The binder, a nanobody, covers a patch of the bacterial ribonuclease VapC made of a helix and the loop after it, an exposed strand and the C-terminal tail. The patch mixes charged and hydrophobic side chains.

Target sequence: MIYYLDSSALVKRYAAESGSDRVMALVEGDQKIAVSWLAVPETLSAVARRAKGGAISTADLASIRGQLNRDMQRFMLVDVCGAPVYGIETLIARHALRGADSIHLSTALWLRKATKSTVVLVASDNELLAAARVERLKTLNPSEERKGFEALPG

Starting nanobody: QVQLVESGGGLVQAGGSLRLSCAASGANLDGIEMTWFRQAPGKEREFVAAVDEDGSYTTYLPSVKGRFTISRDNAKNTVYLQMSSLKPEDTAVYYCGGPIEDPSEPYQIHFYWGQGTQVTVSS

Computed backbone of the complex, before any changes:
Amino acid sequence: MIYYLDSSALVKRYAAESGSDRVMALVEGDQKIAVSWLAVPETLSAVARRAKGGAISTADLASIRGQLNRDMQRFMLVDVCGAPVYGIETLIARHALRGADSIHLSTALWLRKATKSTVVLVASDNELLAAARVERLKTLNPSEERKGFEALPG
Amino acid sequence: QVQLVESGGGLVQAGGSLRLSCAASGANLDGIEMTWFRQAPGKEREFVAAVDEDGSYTTYLPSVKGRFTISRDNAKNTVYLQMSSLKPEDTAVYYCGGPIEDPSEPYQIHFYWGQGTQVTVSS
Repeated sequence: MIYYLDSSALVKRYAAESGSDRVMALVEGDQKIAVSWLAVPETLSAVARRAKGGAISTADLASIRGQLNRDMQRFMLVDVCGAPVYGIETLIARHALRGADSIHLSTALWLRKATKSTVVLVASDNELLAAARVERLKTLNPSEERKGFEALPG
Repeated sequence: QVQLVESGGGLVQAGGSLRLSCAASGANLDGIEMTWFRQAPGKEREFVAAVDEDGSYTTYLPSVKGRFTISRDNAKNTVYLQMSSLKPEDTAVYYCGGPIEDPSEPYQIHFYWGQGTQVTVSS
């Protein structure tokens, strides 16, 4: 099983926010993690904006860059060109997706085909998640959690 | 309905030991990586330990490595956390959880969490 993280999910690894503990559980476990090369500049941009706003110190920014570099050496890092994006026109026509979301979905679908593995799309955008389920990808929203204890009376 | 029930918490003196259990029903934990987290008062929920789908690989928070052991018994649908050499800073509510697919919602994996069990380590 491969967990494909979109940029919003990957950011939770490096910047503390809702769902970071769930992303940490995936990344620190023995799970196979995949990301698009698109996620690298998007993550760096998100972290840089927080640092400019004063939410991240210069020392923390340097530490985050170091961790991102180590993770990219370990993760399955998929190119944004060639086979991973060939089907993107069809996906945009079928699903009203923004450009970046279409790259993430196309890349995850290509990864499933190329590896013959179960791929779980990890993302917080409900439209992207709904499109992924139509394409028969499994989905995980790290911004959500469920109680396994108050289901009664359910 | 997915249920996760943590147990085995309590009050223990520093240097003591506890064994936590997480029993699942409404889903089979076989094939699912399971995680223990903890939350101390006024702090964020933090990763403690994870065990892979068959128990072959384990990962630990550095501060608990060598003191805590995570394990699983898939026949009992249960995950364990053996805690030894406990310190006051280990005081927290301990939760088990993981990415579980509810059969009634195909293709949707959700993070499920139990209610937690309190661990209190006195000096």

Structures and effects here are all computer predictions, with no experiment behind them. Residues are numbered sequentially along each chain, not by an antibody scheme. Each design mutates the template, the best nanobody so far, and is compared with it.

## Design 1

Problem: What does I109T do in the nanobody's CDR3?

Solution: I109T is predicted to bind far more weakly. Isoleucine rests against target V120, K138 and L140, while its backbone hydrogen-bonds to target T139. Threonine keeps that bond but reaches only L140, probably being too small and polar for this patch. The template stays.

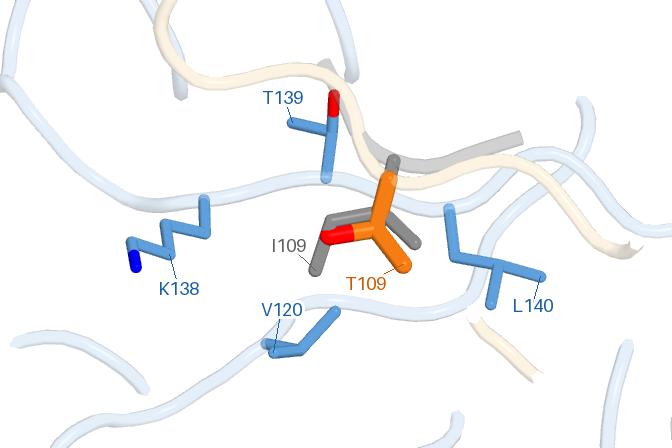
I109T beside target V120, K138, T139 and L140, with the old side chain gray, the new one orange and target residues blue. Throughout, dashed lines are the polar contacts of just the one model drawn; only those that persist from model to model count as bonds in the text.

## Design 2

Problem: How does Y57R+I109V, in CDR2 and CDR3, compare?

Solution: The pair is predicted to be neutral and is not kept. R57 adds a salt bridge to target D30. Valine, shaped like threonine but nonpolar, retains all of isoleucine's contacts, suggesting that hydrophobic character matters at 109.

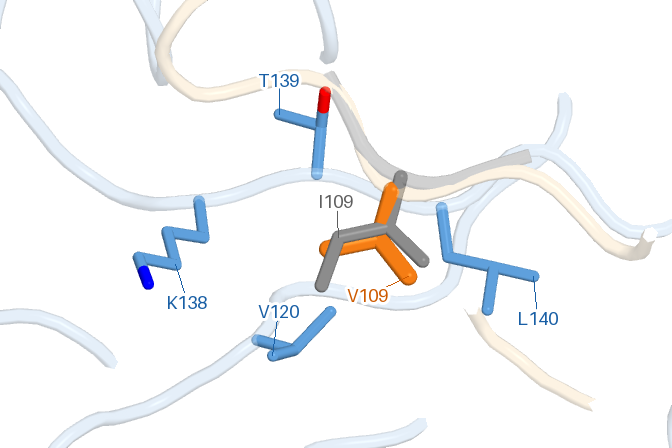
I109V with target V120, K138, T139 and L140.

## Design 3

Problem: What happens with Y57R alone?

Solution: Predicted binding is about the same, so the template stays. Tyrosine lies against target D30, and arginine adds a salt bridge there, but nanobody E33 loses its hydrogen bond to target Q31, perhaps offsetting it. Comparison with design 2 also indicates that I109V costs little.

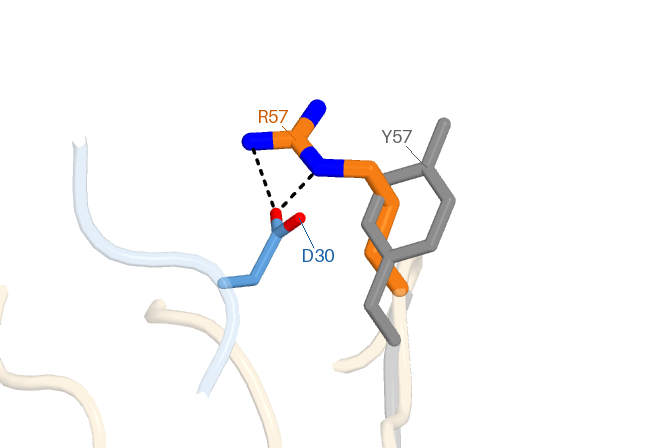
Y57R next to target D30.

## Design 4

Problem: What follows from F111D in CDR3?

Solution: The calculation disfavors F111D, and it is dropped. Phenylalanine spans target R22, A25, L26 and L140, joining the helix to the strand region. Aspartate forms a salt bridge with R22 but abandons the other three, and the nanobody shifts. The charge pair apparently cannot replace the hydrophobic contact.

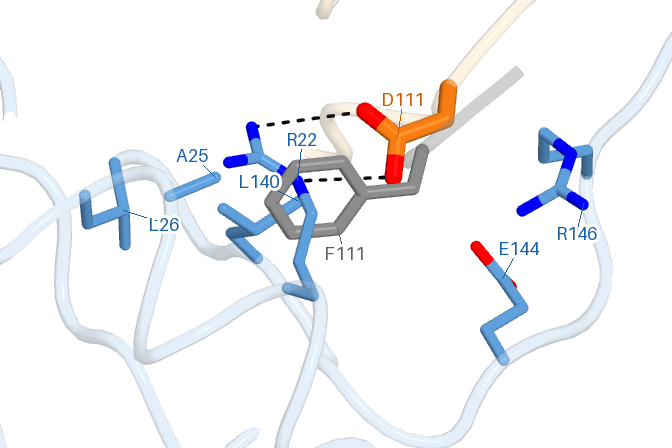
F111D among target R22, A25, L26, L140, E144 and R146.

## Design 5

Problem: What is the effect of Y107E in CDR3?

Solution: Y107E makes no real predicted difference and is not kept. Tyrosine touches target R133, R136 and K138 and hydrogen-bonds to R136. Glutamate gives up both arginines for a salt bridge with K138, while the backbone bond to target T139 persists. The ring seems dispensable.

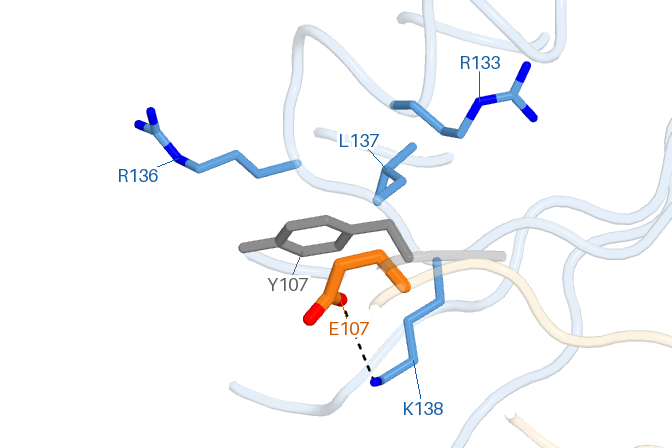
Y107E with target R133, R136, L137 and K138.

## Design 6

Problem: How does F111I fare?

Solution: F111I is predicted to bind worse, so F111 stays. Isoleucine still meets target R22, L26 and L140, but loses A25 and the backbone bond to R146, and the nanobody again moves. Hydrophobicity alone seems insufficient: the ring's size and shape probably matter.

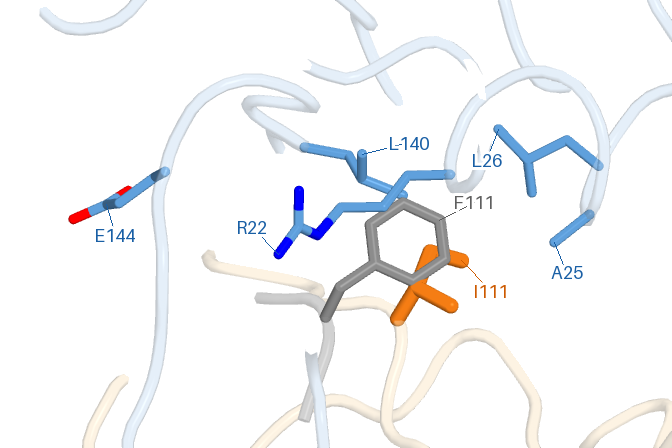
F111I among target R22, A25, L26, L140 and E144.

## Design 7

Problem: What does P99Y do in CDR3?

Solution: P99Y brings a large predicted loss and is discarded. Proline only grazes target Y3 and L140. Tyrosine reaches target R22, L26 and L140 and hydrogen-bonds to the R22 backbone, but nanobody F111 loses L26 and L140. The new ring appears to crowd out an existing anchor.

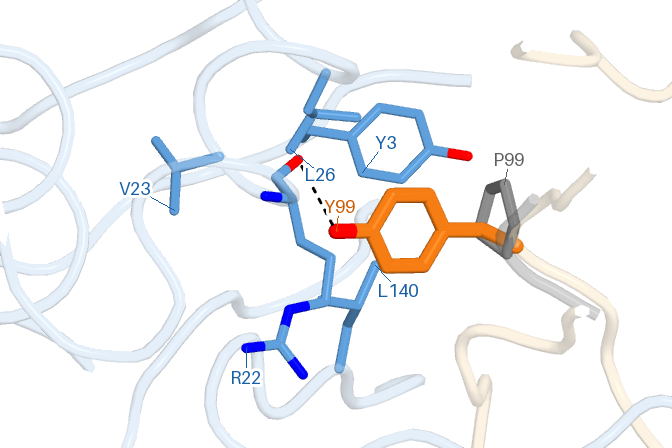
P99Y with target Y3, R22, V23, L26 and L140.

## Design 8

Problem: How does E101D, in CDR3, compare?

Solution: E101D is predicted to be neutral, leaving the template unchanged. The shorter acid lies less closely against target K138 but keeps the salt bridge, so charge may count for more than length.

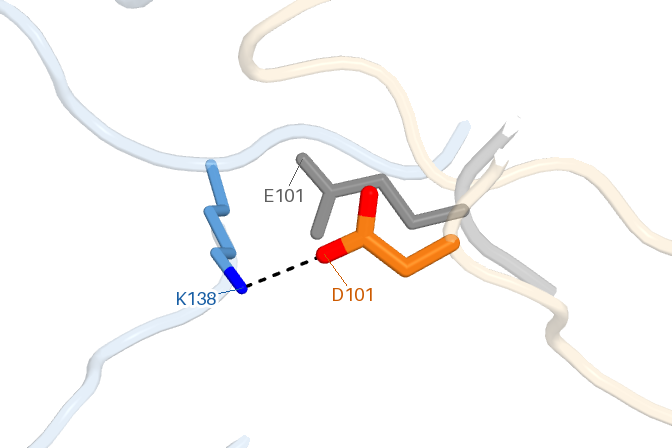
E101D facing target K138.

## Design 9

Problem: What happens with P99L?

Solution: The calculation strongly disfavors P99L, and proline stays. Leucine makes fuller contact with target Y3 and L140, while nanobody I109 loses L140. Like tyrosine, it seems to compete with a neighbor, and losing proline's rigidity may also unsettle the loop.

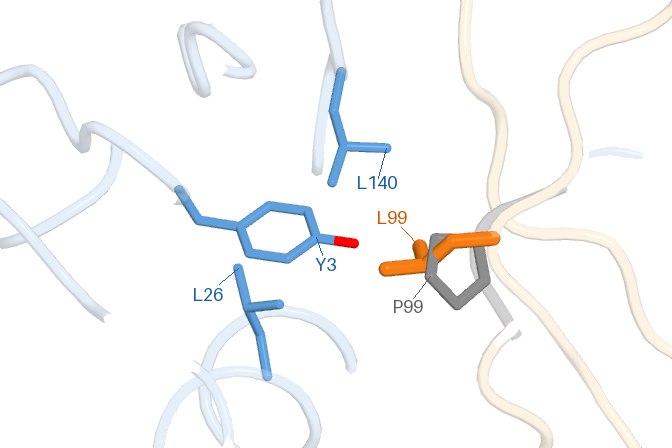
P99L near target Y3, L26 and L140.

## Design 10

Problem: What is the effect of Y57L?

Solution: Y57L is predicted to bind about as well and is not adopted. Leucine leans on target D30 as tyrosine does. Nanobody T59 gains a hydrogen bond to D30, while nanobody E33 loses one to target Q31. Position 57 looks tolerant.

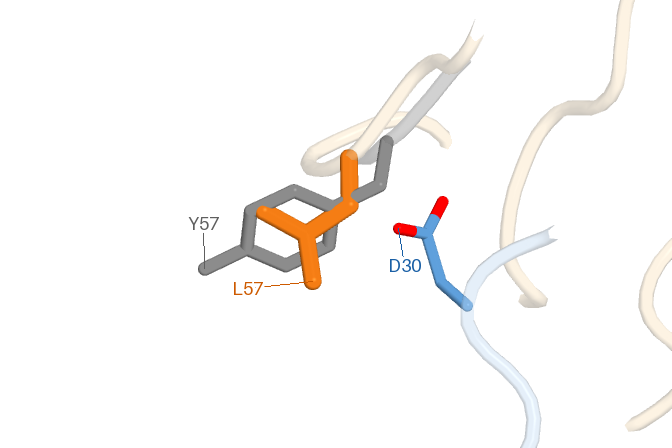
Y57L next to target D30.

## Design 11

Problem: How does Y57R+Y107G fare?

Solution: The pair is predicted to bind more tightly and becomes the template. R57 forms its salt bridge with target D30, while G107 retains only the backbone bond to target T139. Since Y57R alone is neutral, the gain points to Y107G, at least alongside R57. The contacts do not explain it, though glycine might let the backbone settle more easily against the strand.

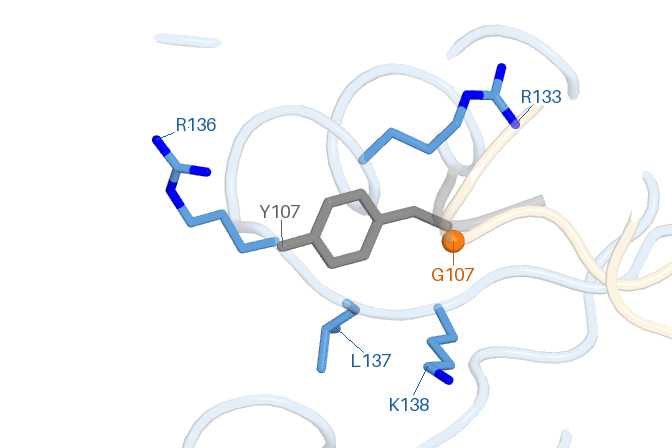
Y107G with target R133, R136, L137 and K138.

## Design 12

Problem: What does E33A do in CDR1?

Solution: E33A is predicted to be beneficial and joins the template. Alanine gives up glutamate's hydrogen bond to the target D30 backbone but still touches target G29 and Q31, and framework F47 gains contact with target M24. Removing a negative charge near the target's acidic E28 and D30 plausibly outweighs the lost bond.

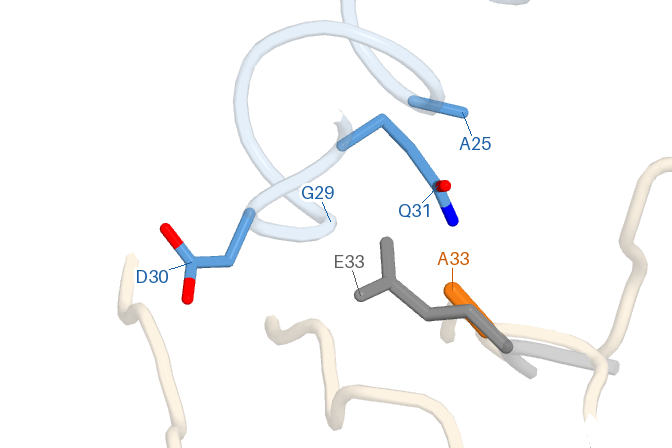
E33A with target A25, G29, D30 and Q31.

## Design 13

Problem: What follows from T59Y+I109D, in CDR2 and CDR3?

Solution: The pair is predicted to bind far worse and is discarded. The calculation finds no reliable placement for this nanobody, so new contacts cannot be read. In the template, T59 touches target E28 and hydrogen-bonds to its backbone, and I109 covers target V120 and L140. Added bulk at the first site or charge at the second could be responsible, and this design cannot separate them.

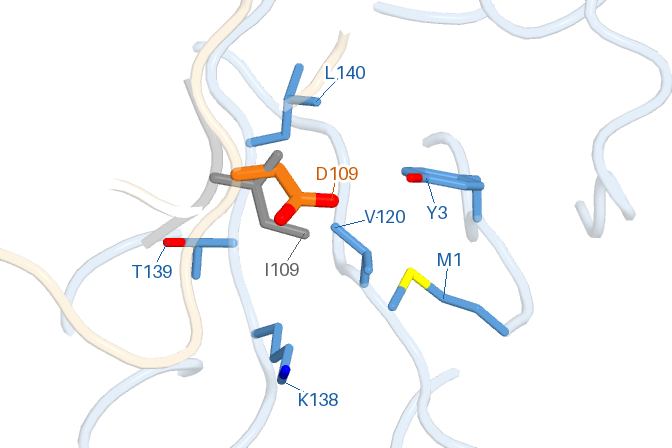
I109D, with the variant overlaid on the template's pose, beside target M1, Y3, V120, K138, T139 and L140.

## Design 14

Problem: How does I109K compare?

Solution: I109K gives a predicted loss, so isoleucine stays. Lysine keeps the backbone bond to target T139, touches V120 and L140 and reaches M1, but loses K138. Its carbon chain may partly stand in for isoleucine, while its charge probably suits neither the hydrophobic patch nor the nearby target lysine.

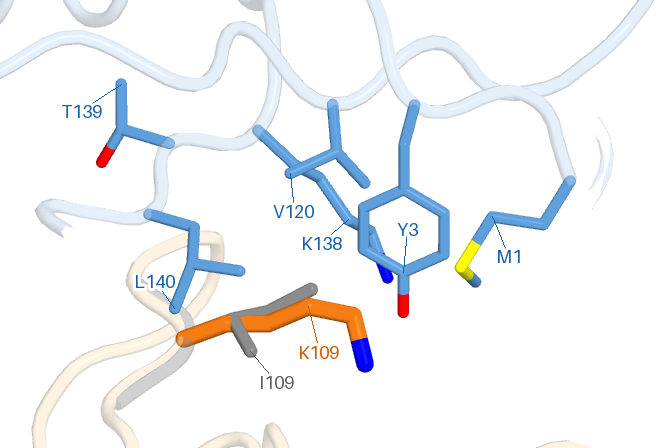
I109K with target M1, Y3, V120, K138, T139 and L140.

## Design 15

Problem: What happens with R57P?

Solution: The calculation rates R57P about level with the template, which keeps arginine. Proline loses the salt bridge to target D30 and makes no lasting contact, while nanobody T58 now touches D30. That bridge appears to contribute little.

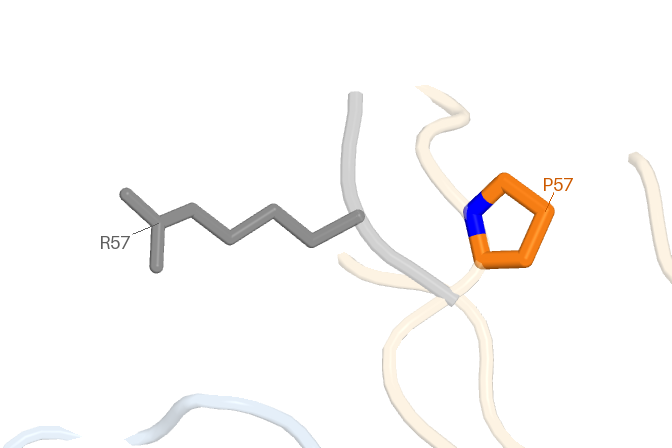
R57P, with the old binder overlaid on the new pose and no target residue close enough to draw.

## Design 16

Problem: What is the effect of E101V?

Solution: E101V is predicted to be deleterious and is dropped. Valine cannot form the salt bridge to target K138, and nanobody I109 also loses contact with that lysine. Together with the neutral E101D, this suggests that the negative charge is what matters.

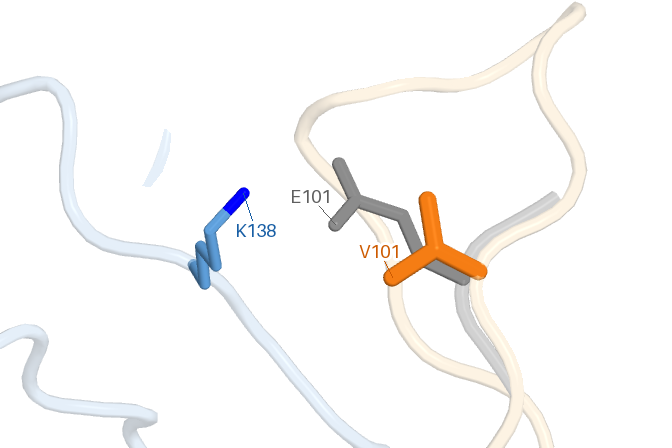
E101V near target K138.

## Design 17

Problem: How does P99L fare on the current template?

Solution: It is predicted to bind more weakly here too, and is not kept. Proline now touches target L26. Leucine adds target Y3 and L140, but nanobody F111 loses target A25 and L26. Once more, a larger residue seems to gain contacts at a neighbor's expense.

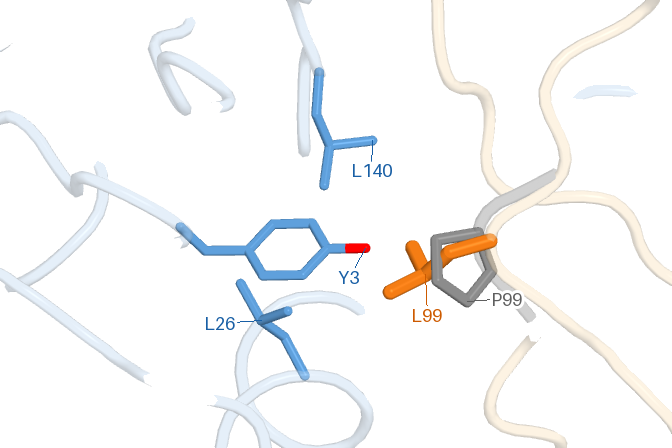
P99L on the current template, with target Y3, L26 and L140.

## Design 18

Problem: What does D52N do in CDR2?

Solution: D52N is favored by the calculation and is kept. Aspartate sits close to the like charge of target D30, whereas asparagine, similar in size but uncharged, only brushes target G29 and D30. The predicted gain most likely comes from relieved repulsion.

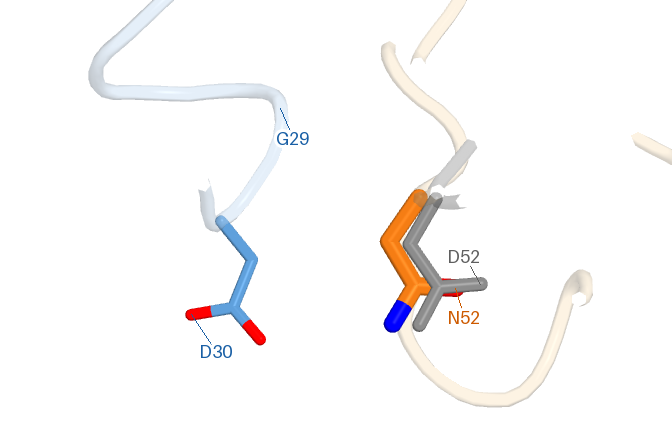
D52N beside target G29 and D30.

## What the target wants

The best design is design 18, carrying E33A+D52N+Y57R+Y107G. It is predicted to bind far more tightly than the starting nanobody, with a confidently modelled interface.

Final nanobody: QVQLVESGGGLVQAGGSLRLSCAASGANLDGIAMTWFRQAPGKEREFVAAVNEDGSRTTYLPSVKGRFTISRDNAKNTVYLQMSSLKPEDTAVYYCGGPIEDPSEPGQIHFYWGQGTQVTVSS

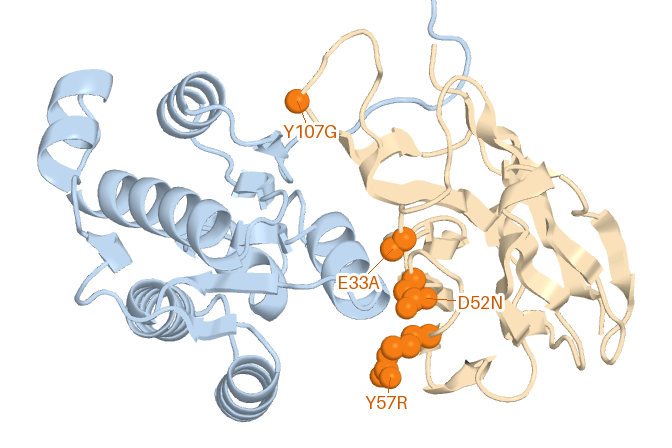
The final complex, with the target pale blue, the binder pale orange and side chains that differ from the start shown as orange spheres.

The predictions favor an interface carried by CDR3. They call for phenylalanine at nanobody position 111, against target A25, L26 and L140, and a branched hydrophobic residue, isoleucine or valine, at 109, over target V120 and L140. Proline at 99 appears to leave both room, and an acid at 101 pairs with target K138. Backbone bonds from nanobody 107 and 109 to target T139, and from 111 and 113 to the target's tail, run alongside these anchors. Glycine is favored at 107, at least with R57.

Facing the acidic stretch around target E28 and D30, the predictions prefer uncharged residues: alanine at nanobody 33 and asparagine at 52. Position 57 accepts very different side chains. The choices to avoid, by these calculations, are acids at 33 and 52, polar or charged residues at 109, smaller residues at 111, bulk at 99 and loss of the charge at 101.